Mutating an antibody Fv against a YchJ-like protein

The target is a Corynebacterium YchJ-like middle NTF2-like domain-containing protein, or possibly one domain of it. Its site consists mostly of loops, which offer hydrophobic side chains, charged groups and accessible backbone.

Target sequence: MSNQVTACPCMTSLPFHECCQPLINFSKIAPTATALMRSRFTAFAIGNPQYLAATWHPLTRPTDLELDPALVWTRLIVHDSTQGGLLDTEGTVDFTACYEFEGSRGKHHERSHFTRVEGLWTYVNGIVT

Starting Fv: VH: QVQLQQSGPRLVRPSQTLSLTCAISGDSSSIRYYAWSWIRQSPSRGLEWLGRTEQYGPISNEYAVSVKSRITVNPDTSRNQFTLQLNSVTPEDTALYYCARGVFDDHIIVFDYWGQGTLVTVSS VL: QSALTQPASVSGSPGQSITISCTGTSSDIRDYNYVTWYQQHPDKAPKVLLYYDNERASGVSSRFSGSKSGNTASLTISGLQAEDQADYHCSSLEDNDITVFGGGTKLTVL

Predicted structure:
Amino acid sequence: MSNQVTACPCMTSLPFHECCQPLINFSKIAPTATALMRSRFTAFAIGNPQYLAATWHPLTRPTDLELDPALVWTRLIVHDSTQGGLLDTEGTVDFTACYEFEGSRGKHHERSHFTRVEGLWTYVNGIVT
Amino acid sequence: QVQLQQSGPRLVRPSQTLSLTCAISGDSSSIRYYAWSWIRQSPSRGLEWLGRTEQYGPISNEYAVSVKSRITVNPDTSRNQFTLQLNSVTPEDTALYYCARGVFDDHIIVFDYWGQGTLVTVSS
Amino acid sequence: QSALTQPASVSGSPGQSITISCTGTSSDIRDYNYVTWYQQHPDKAPKVLLYYDNERASGVSSRFSGSKSGNTASLTISGLQAEDQADYHCSSLEDNDITVFGGGTKLTVL
Repeated sequence: MSNQVTACPCMTSLPFHECCQPLINFSKIAPTATALMRSRFTAFAIGNPQYLAATWHPLTRPTDLELDPALVWTRLIVHDSTQGGLLDTEGTVDFTACYEFEGSRGKHHERSHFTRVEGLWTYVNGIVT
Repeated sequence: QVQLQQSGPRLVRPSQTLSLTCAISGDSSSIRYYAWSWIRQSPSRGLEWLGRTEQYGPISNEYAVSVKSRITVNPDTSRNQFTLQLNSVTPEDTALYYCARGVFDDHIIVFDYWGQGTLVTVSS
Repeated sequence: QSALTQPASVSGSPGQSITISCTGTSSDIRDYNYVTWYQQHPDKAPKVLLYYDNERASGVSSRFSGSKSGNTASLTISGLQAEDQADYHCSSLEDNDITVFGGGTKLTVL
């Protein structure tokens, strides 16, 4: 977090401070559903529950969001998306998030649904497979 | 769907202030998180962006250089509207005035919803 | 002066293809700023046609396409139809901050 040249966890090949950091710091809002999804992965990876709660759809947001420090998110692979563009109000993103837990590797595959709430992209829910 | 409804006077005397209001309605669209703009159109200058207001943190306003000394754009979140005030008008400010919702990101802005337009004449 | 330059008018016959140019400077189009195109019919507000140089807005026919080379963007309308008769405006950011428009192009379908 103090390393200014650290690559962004969301796998865009950009430095963190030029990619997800402005979104997570609330200096900028995500323009697309995919940008929101990448920023949320980064928030999981760096342990920022405030950003996750703020970008969760109000009707689906957990009441007691706690991040497990033993769960280390290591890689994001974005496969596809439908809609979710600059002018859209709904969209989906299909991705795999890789993690390590107690020395074992795992993968979380999800097709996530996003909607704008008063202009802000928010995570609604998803189908995990 | 979002609708932008404009109101304000259609005749203004030189040296006075032109004031227009844009009311936002439709789906629960907040005045926050967009770049709400005023744009005018005349036969001699075509479309001319005048300024914007945006608020997803502190209010941030930006104005065209040509009018920067005379213009104010103000949000009114309690009424879900925003206003244009253009001071010290001259007949060269006669134009069709639009409000518009701007979707802004790095290197792009797109005006996806426009008001109906208000033809303002500045005449003595 | 700082505005984007468009031809004042262009004409074509039904079925033909036409191109409308939009020329800027190093501080707008060539400075990585994307061009947005608007269509405006008489007595109506402009409507988004293309954005990100060549992405069509929802409901826009594939007959409309865009391109960009250097500081010039182009809108191409293929298979020209009577309802394409309208004014066309290009737009870009300048200095990644303020908005500029072209002078507008009147398309006449003969």

The site comprises loop residues F26, S27, K28, I29, P31, L86, L87, T89, E118 and G119, with strand residues R116, V117 and L120. Binder residues are marked VH or VL, and unmarked residues belong to the target. Numbering is sequential along each chain and follows no antibody scheme. All structures and binding outcomes here are computed predictions, not measurements.

Each mutant is built from, and compared with, the best design so far, initially the starting Fv.

1. Say we engineer VH I108N + VL Y51M + VL Y52I into the binder. All three original residues lie against L86, and VL Y51 also meets L87. Gain, loss, or no real change in binding?

Result: A large predicted loss. The mutant cannot be placed reliably on the target, so its contacts are unknown. Removing two aromatic rings and making an isoleucine polar plausibly strips the leucines of their cover, though no single mutation can be blamed.

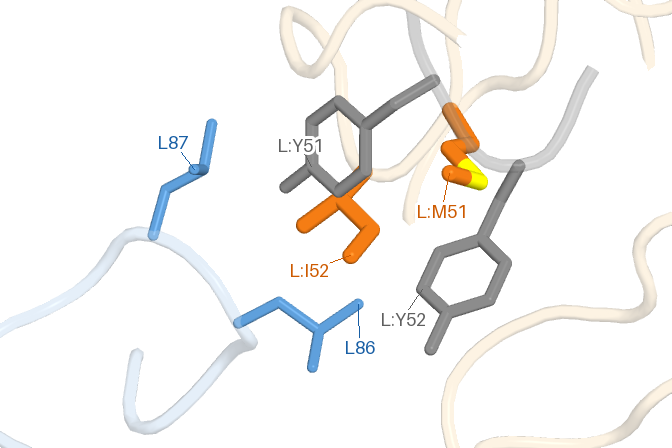
VL Y51M and VL Y52I beside L86 and L87, with old side chains gray, new ones orange and target residues blue. Here and below, any dashes link polar atoms that lie close in one sampled model; a bond that most other predictions lack is treated as absent in the text.

2. VH Y56 rests on S27, K28 and I29, and VH V110 on L87. Would VH Y56F + VH V110I hurt how this binder sticks to the target?

Result: Yes, it is predicted to hurt. No dependable bound structure emerges. Both mutations look conservative, but the missing hydroxyl, the extra bulk beside L87, or both may be costly.

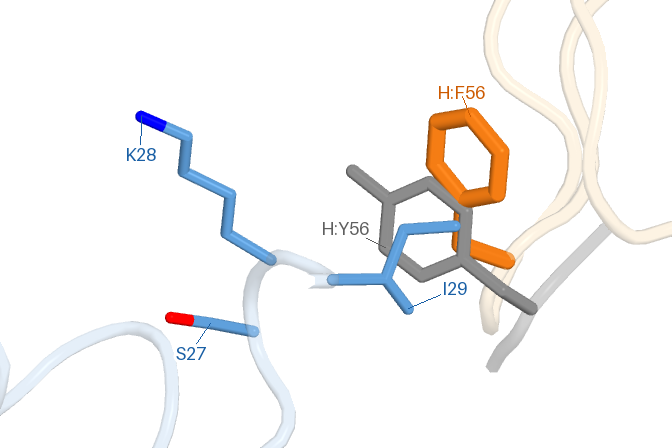
VH Y56F beside S27, K28 and I29.

3. VH I109, in CDR-H3, makes no lasting contact with the target. Does VH I109T render the binder less effective at binding?

Result: No, it is predicted to be far more effective, and this becomes the best design so far. The threonine makes no lasting contact either. Meanwhile, VH D105 loses its salt bridge to K28 and VH I108 no longer packs against L86, so the contacts do not explain the gain. An effect on the shape of CDR-H3 is one possibility.

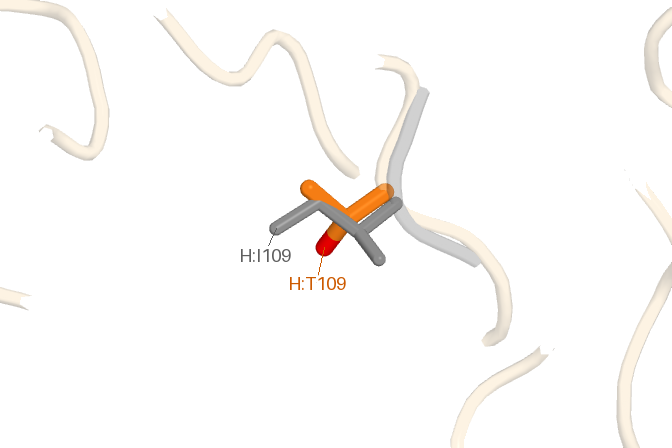
VH I109T, with no target residue near enough to draw.

4. VH Y56 now lies against K28 and I29, VH D112 grazes L87, and the framework residue VL Y51 covers L86 and L87. What does VH Y56F + VH D112S + VL Y51T do to affinity?

Result: It sharply reduces predicted affinity, and the bound arrangement is uncertain. Threonine is probably too small to cover the leucines as tyrosine does, but either VH mutation may share the responsibility.

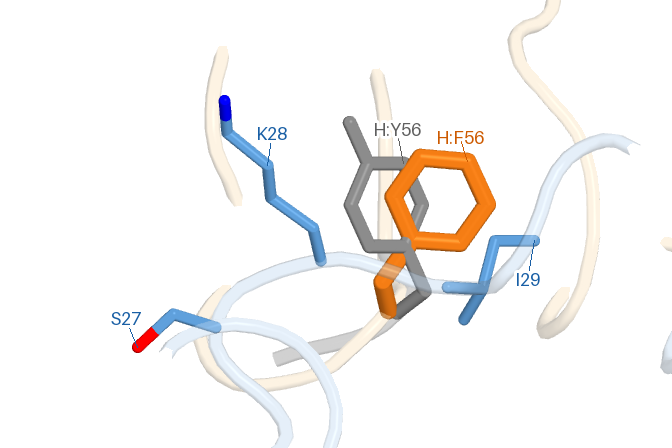
VH Y56F near S27, K28 and I29, with the mutant laid onto the earlier design's pose.

5. Say we introduce VH V110W, replacing the CDR-H3 valine that sits against L87. Gain, loss, or no real change?

Result: A large loss in predicted binding, with no trustworthy pose to inspect. This mutation comes alone, so the cost is its own. The space beside L87 probably suits a compact side chain and cannot hold an indole ring, which also fits the setback with the mutant containing VH V110I.

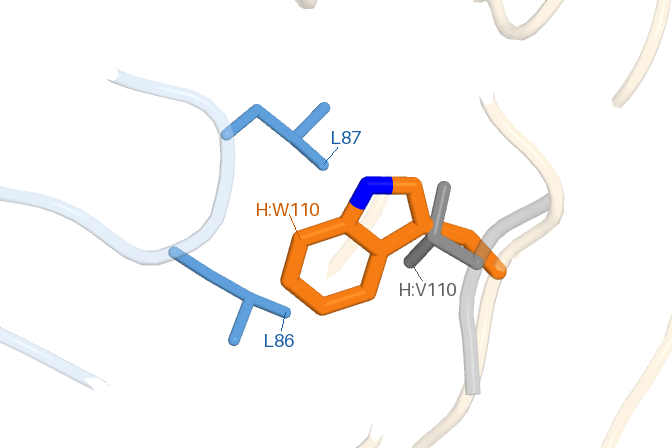
VH V110W near L86 and L87, with the mutant laid onto the earlier design's pose.

6. In CDR-H1, VH S28 forms a backbone-to-backbone hydrogen bond with E118, while VH S29 has no persistent partner on the target. Would VH S28G + VH S29A hurt binding?

Result: No, no real effect is predicted, and the pair is not kept. VH G28 only brushes E118, and VH A29 remains unengaged. Neither the serine hydroxyls nor that backbone bond appears essential here.

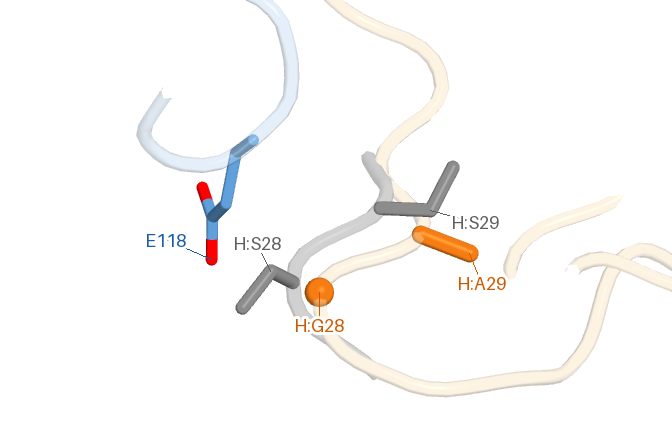
VH S28G and VH S29A near E118.

7. VH S28 therefore still has its backbone bond to E118. Does VH S28R make the binder less effective?

Result: No; it is predicted to bind about equally well, and serine stays. Arginine could in principle pair with the glutamate, but it settles on no target residue. A nearby opposite charge does not guarantee a salt bridge.

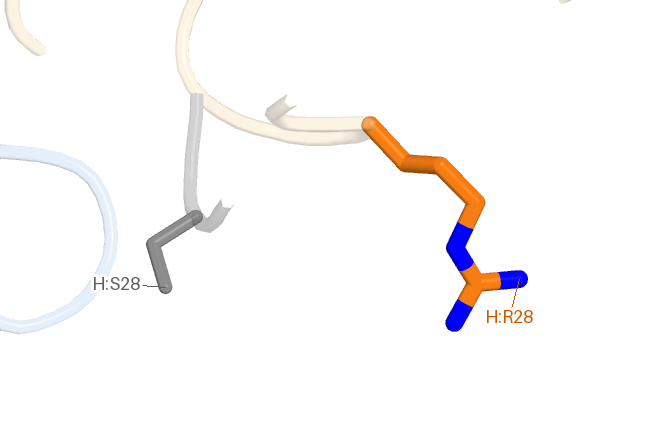
VH S28R, with the old binder laid onto the new pose and no target residue near enough to draw.

8. VH S28 bonds to the E118 backbone, VH Y34 lies on G119, and VH F104 in CDR-H3 skims P31 and L86. What does VH S28G + VH Y34L + VH F104K do to affinity?

Result: It raises predicted affinity, and all three mutations carry forward. The backbone of VH G28 bonds to that of G119, and VH S30 gains a similar bond with E118. VH L34 reaches both I29 and G119, while VH Y33 slips off G119. VH K104 skims the same residues as the phenylalanine did. Better backbone pairing may help, as may lysine in place of a ring that the target hardly buries, but the contributions cannot be separated.

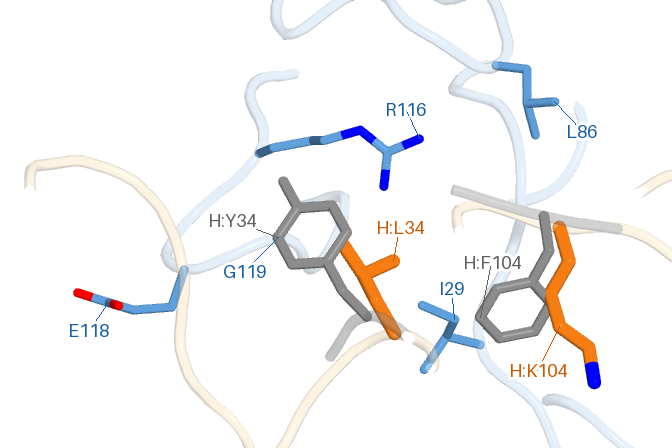
VH Y34L and VH F104K with I29, L86, R116, E118 and G119.

9. Say we make VH G28R + VH L34D, replacing the glycine bonded to G119 and the leucine resting on I29 and G119. Gain, loss, or no real change?

Result: A predicted loss. VH R28 leans on E118 without forming a salt bridge, VH D34 scarcely reaches I29, and the backbone bonds from VH positions 28 and 30 disappear. A short, charged aspartate seems a poor neighbor for hydrophobic I29, although arginine may also disturb the loop in this setting.

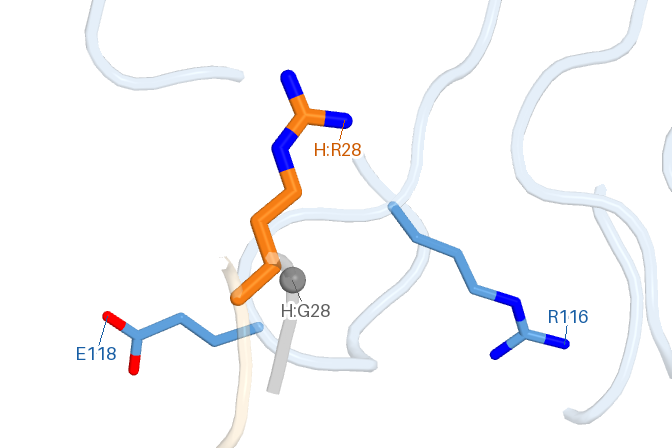
VH G28R near R116 and E118.

10. Again VH G28 bonds to G119, and VH L34 contacts I29 and G119. Would VH G28N + VH L34Y hurt how the binder sticks?

Result: No, it is actually expected to help, and this becomes the best design so far. VH N28 nestles against E118 and G119 and hydrogen-bonds to their backbone. The restored VH Y34 lies on G119, VH Y33 gains packing against I29 and G119, and VH D112 settles onto L87. A short amide suits exposed peptide groups, which may explain the gain, though the returning tyrosine could contribute too.

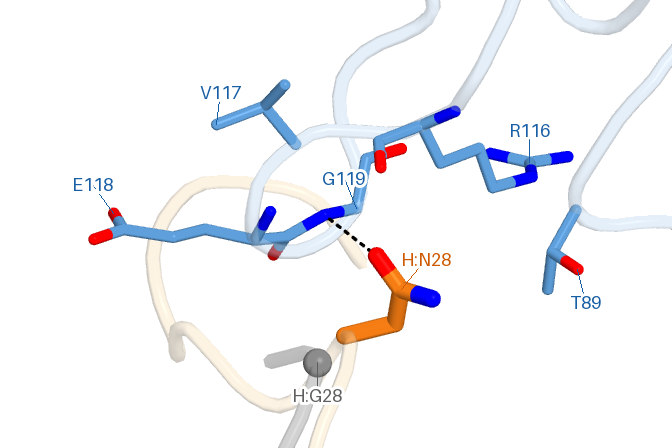
VH G28N with T89, R116, V117, E118 and G119.

11. VH N28 holds the backbone of E118 and G119, and VH Y56 in CDR-H2 now meets F26, K28 and I29. Does VH N28G + VH Y56F render the binder less effective?

Result: Yes, less effective by prediction. VH G28 makes no stable contact, and VH F56 keeps K28 and I29 but loses F26. VH S30 trades its backbone pairing for another hydrogen bond to E118, VH D112 loosens from L87, and VL Y51 picks up L86. Losing the amide is a plausible cause, but VH Y56F appears in other unfavorable mutants too and is never tested alone.

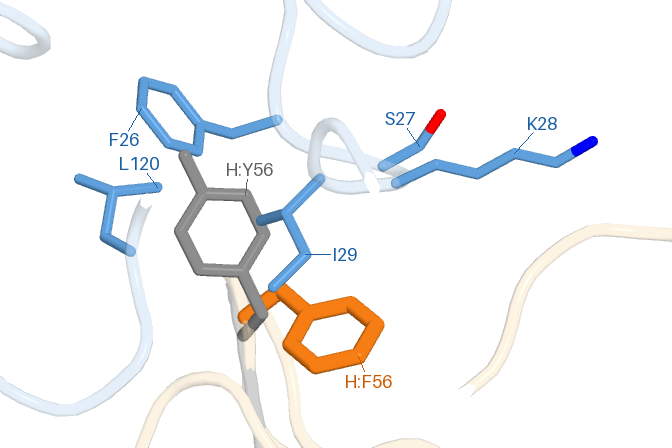
VH Y56F with F26, S27, K28, I29 and L120.

12. VH R32 grazes I29, VH Y33 spans I29, E118, G119 and L120, and VH D105 sits against P31. What does VH R32I + VH Y33V + VH D105Y do to affinity?

Result: It reduces modelled affinity. VH I32 finds no steady partner, VH V33 retains only G119 and L120, and VH Y105 stays on P31. VH N28 and VH S30 lose packing against E118, and the latter also loses its backbone bond, while VH I108 and VL Y51 gain contact with L86. Valine is probably too short to bridge the two target loops, though its effect is not isolated.

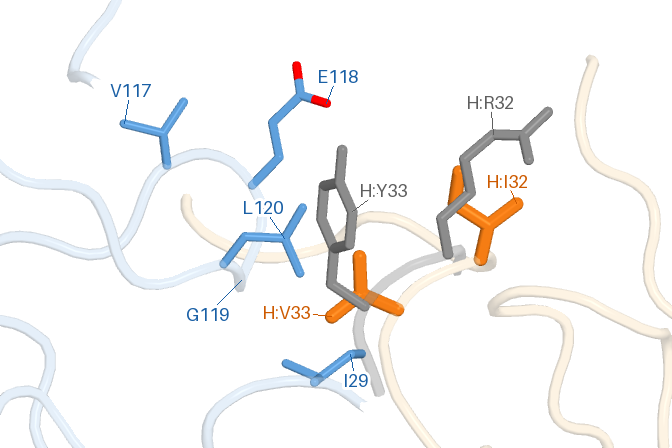
VH Y33V and VH R32I with I29, V117, E118, G119 and L120.

13. Say we engineer VH G57L into CDR-H2, where the glycine only just reaches F26. Gain, loss, or no real change?

Result: A loss in predicted binding. Leucine makes only glancing contact with F26, S27 and K28, and VL Y51 gains L86. These contacts do not account for the decline. Glycine may permit a turn geometry that leucine strains.

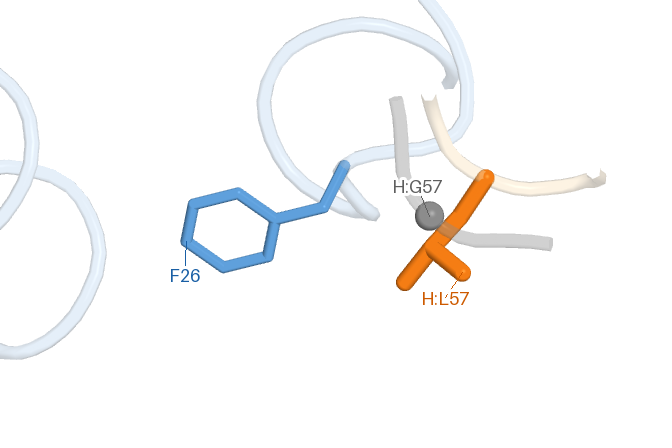
VH G57L beside F26.

14. VH Y33 still stretches across I29, E118, G119 and L120. Would VH Y33M hurt binding?

Result: Yes, it is predicted to hurt. Methionine reaches the same residues, but VH S30 loses its backbone bond to E118, as it does in the mutant containing VH Y33V. The rigid ring may brace CDR-H1 in a way that neither replacement can.

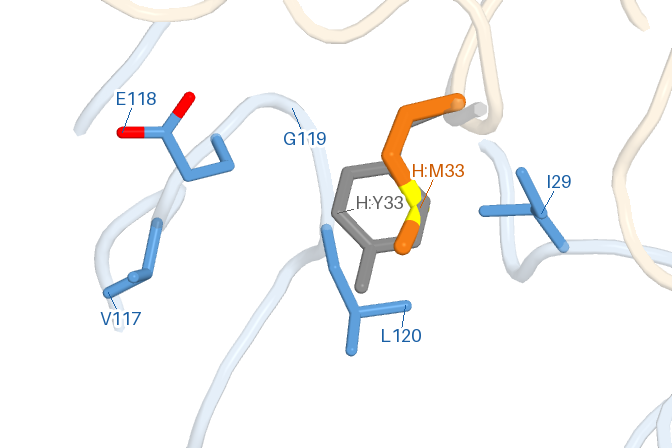
VH Y33M with I29, V117, E118, G119 and L120.

The best design overall is mutant 10, which differs from the start by VH S28N + VH F104K + VH I109T. It ranks far above the start in predicted binding, and its interface is modelled with confidence.

Final Fv: VH: QVQLQQSGPRLVRPSQTLSLTCAISGDNSSIRYYAWSWIRQSPSRGLEWLGRTEQYGPISNEYAVSVKSRITVNPDTSRNQFTLQLNSVTPEDTALYYCARGVKDDHITVFDYWGQGTLVTVSS VL: QSALTQPASVSGSPGQSITISCTGTSSDIRDYNYVTWYQQHPDKAPKVLLYYDNERASGVSSRFSGSKSGNTASLTISGLQAEDQADYHCSSLEDNDITVFGGGTKLTVL

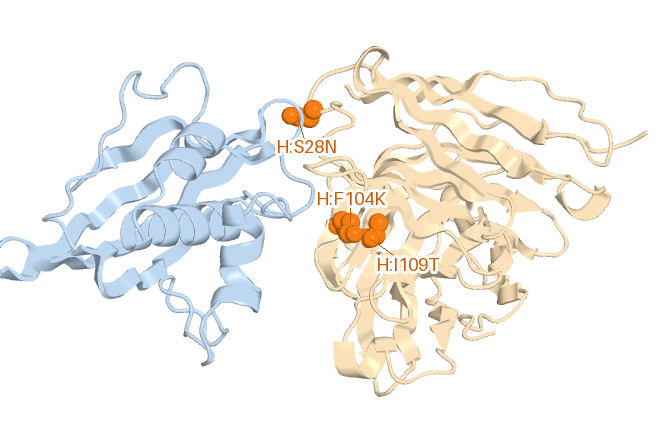
The final complex, with the target pale blue, the binder pale orange and the side chains that differ from the start as orange spheres.

What does this target want from a binder? Around E118 and G119, the predictions favor hydrogen bonds to the target's backbone, from a short amide at VH 28 and the main chain of VH S30. They favor tyrosine at VH 33, bridging to I29, and a sizeable uncharged residue such as tyrosine or leucine at VH 34. Along the loop from F26 to P31, the preferred design uses the ring of VH Y56, a salt bridge from VH D106 to K28, and VH D105 against P31.

At L86 and L87, the predictions favor compact hydrophobic residues, VH V103 and VH V110, alongside VH D112 and the aromatic VL Y51 and VL Y52. Threonine is strongly preferred to isoleucine at VH 109 despite making no steady contact, whereas VH K104 is supported only as part of a combination.

The predictions argue directly against tryptophan at VH 110, leucine at VH 57 and methionine at VH 33. Less certainly, because the evidence comes from combined mutations, they discourage aspartate at VH 34, removing the hydroxyl of VH Y56, and replacing the VL tyrosines that cover the leucines.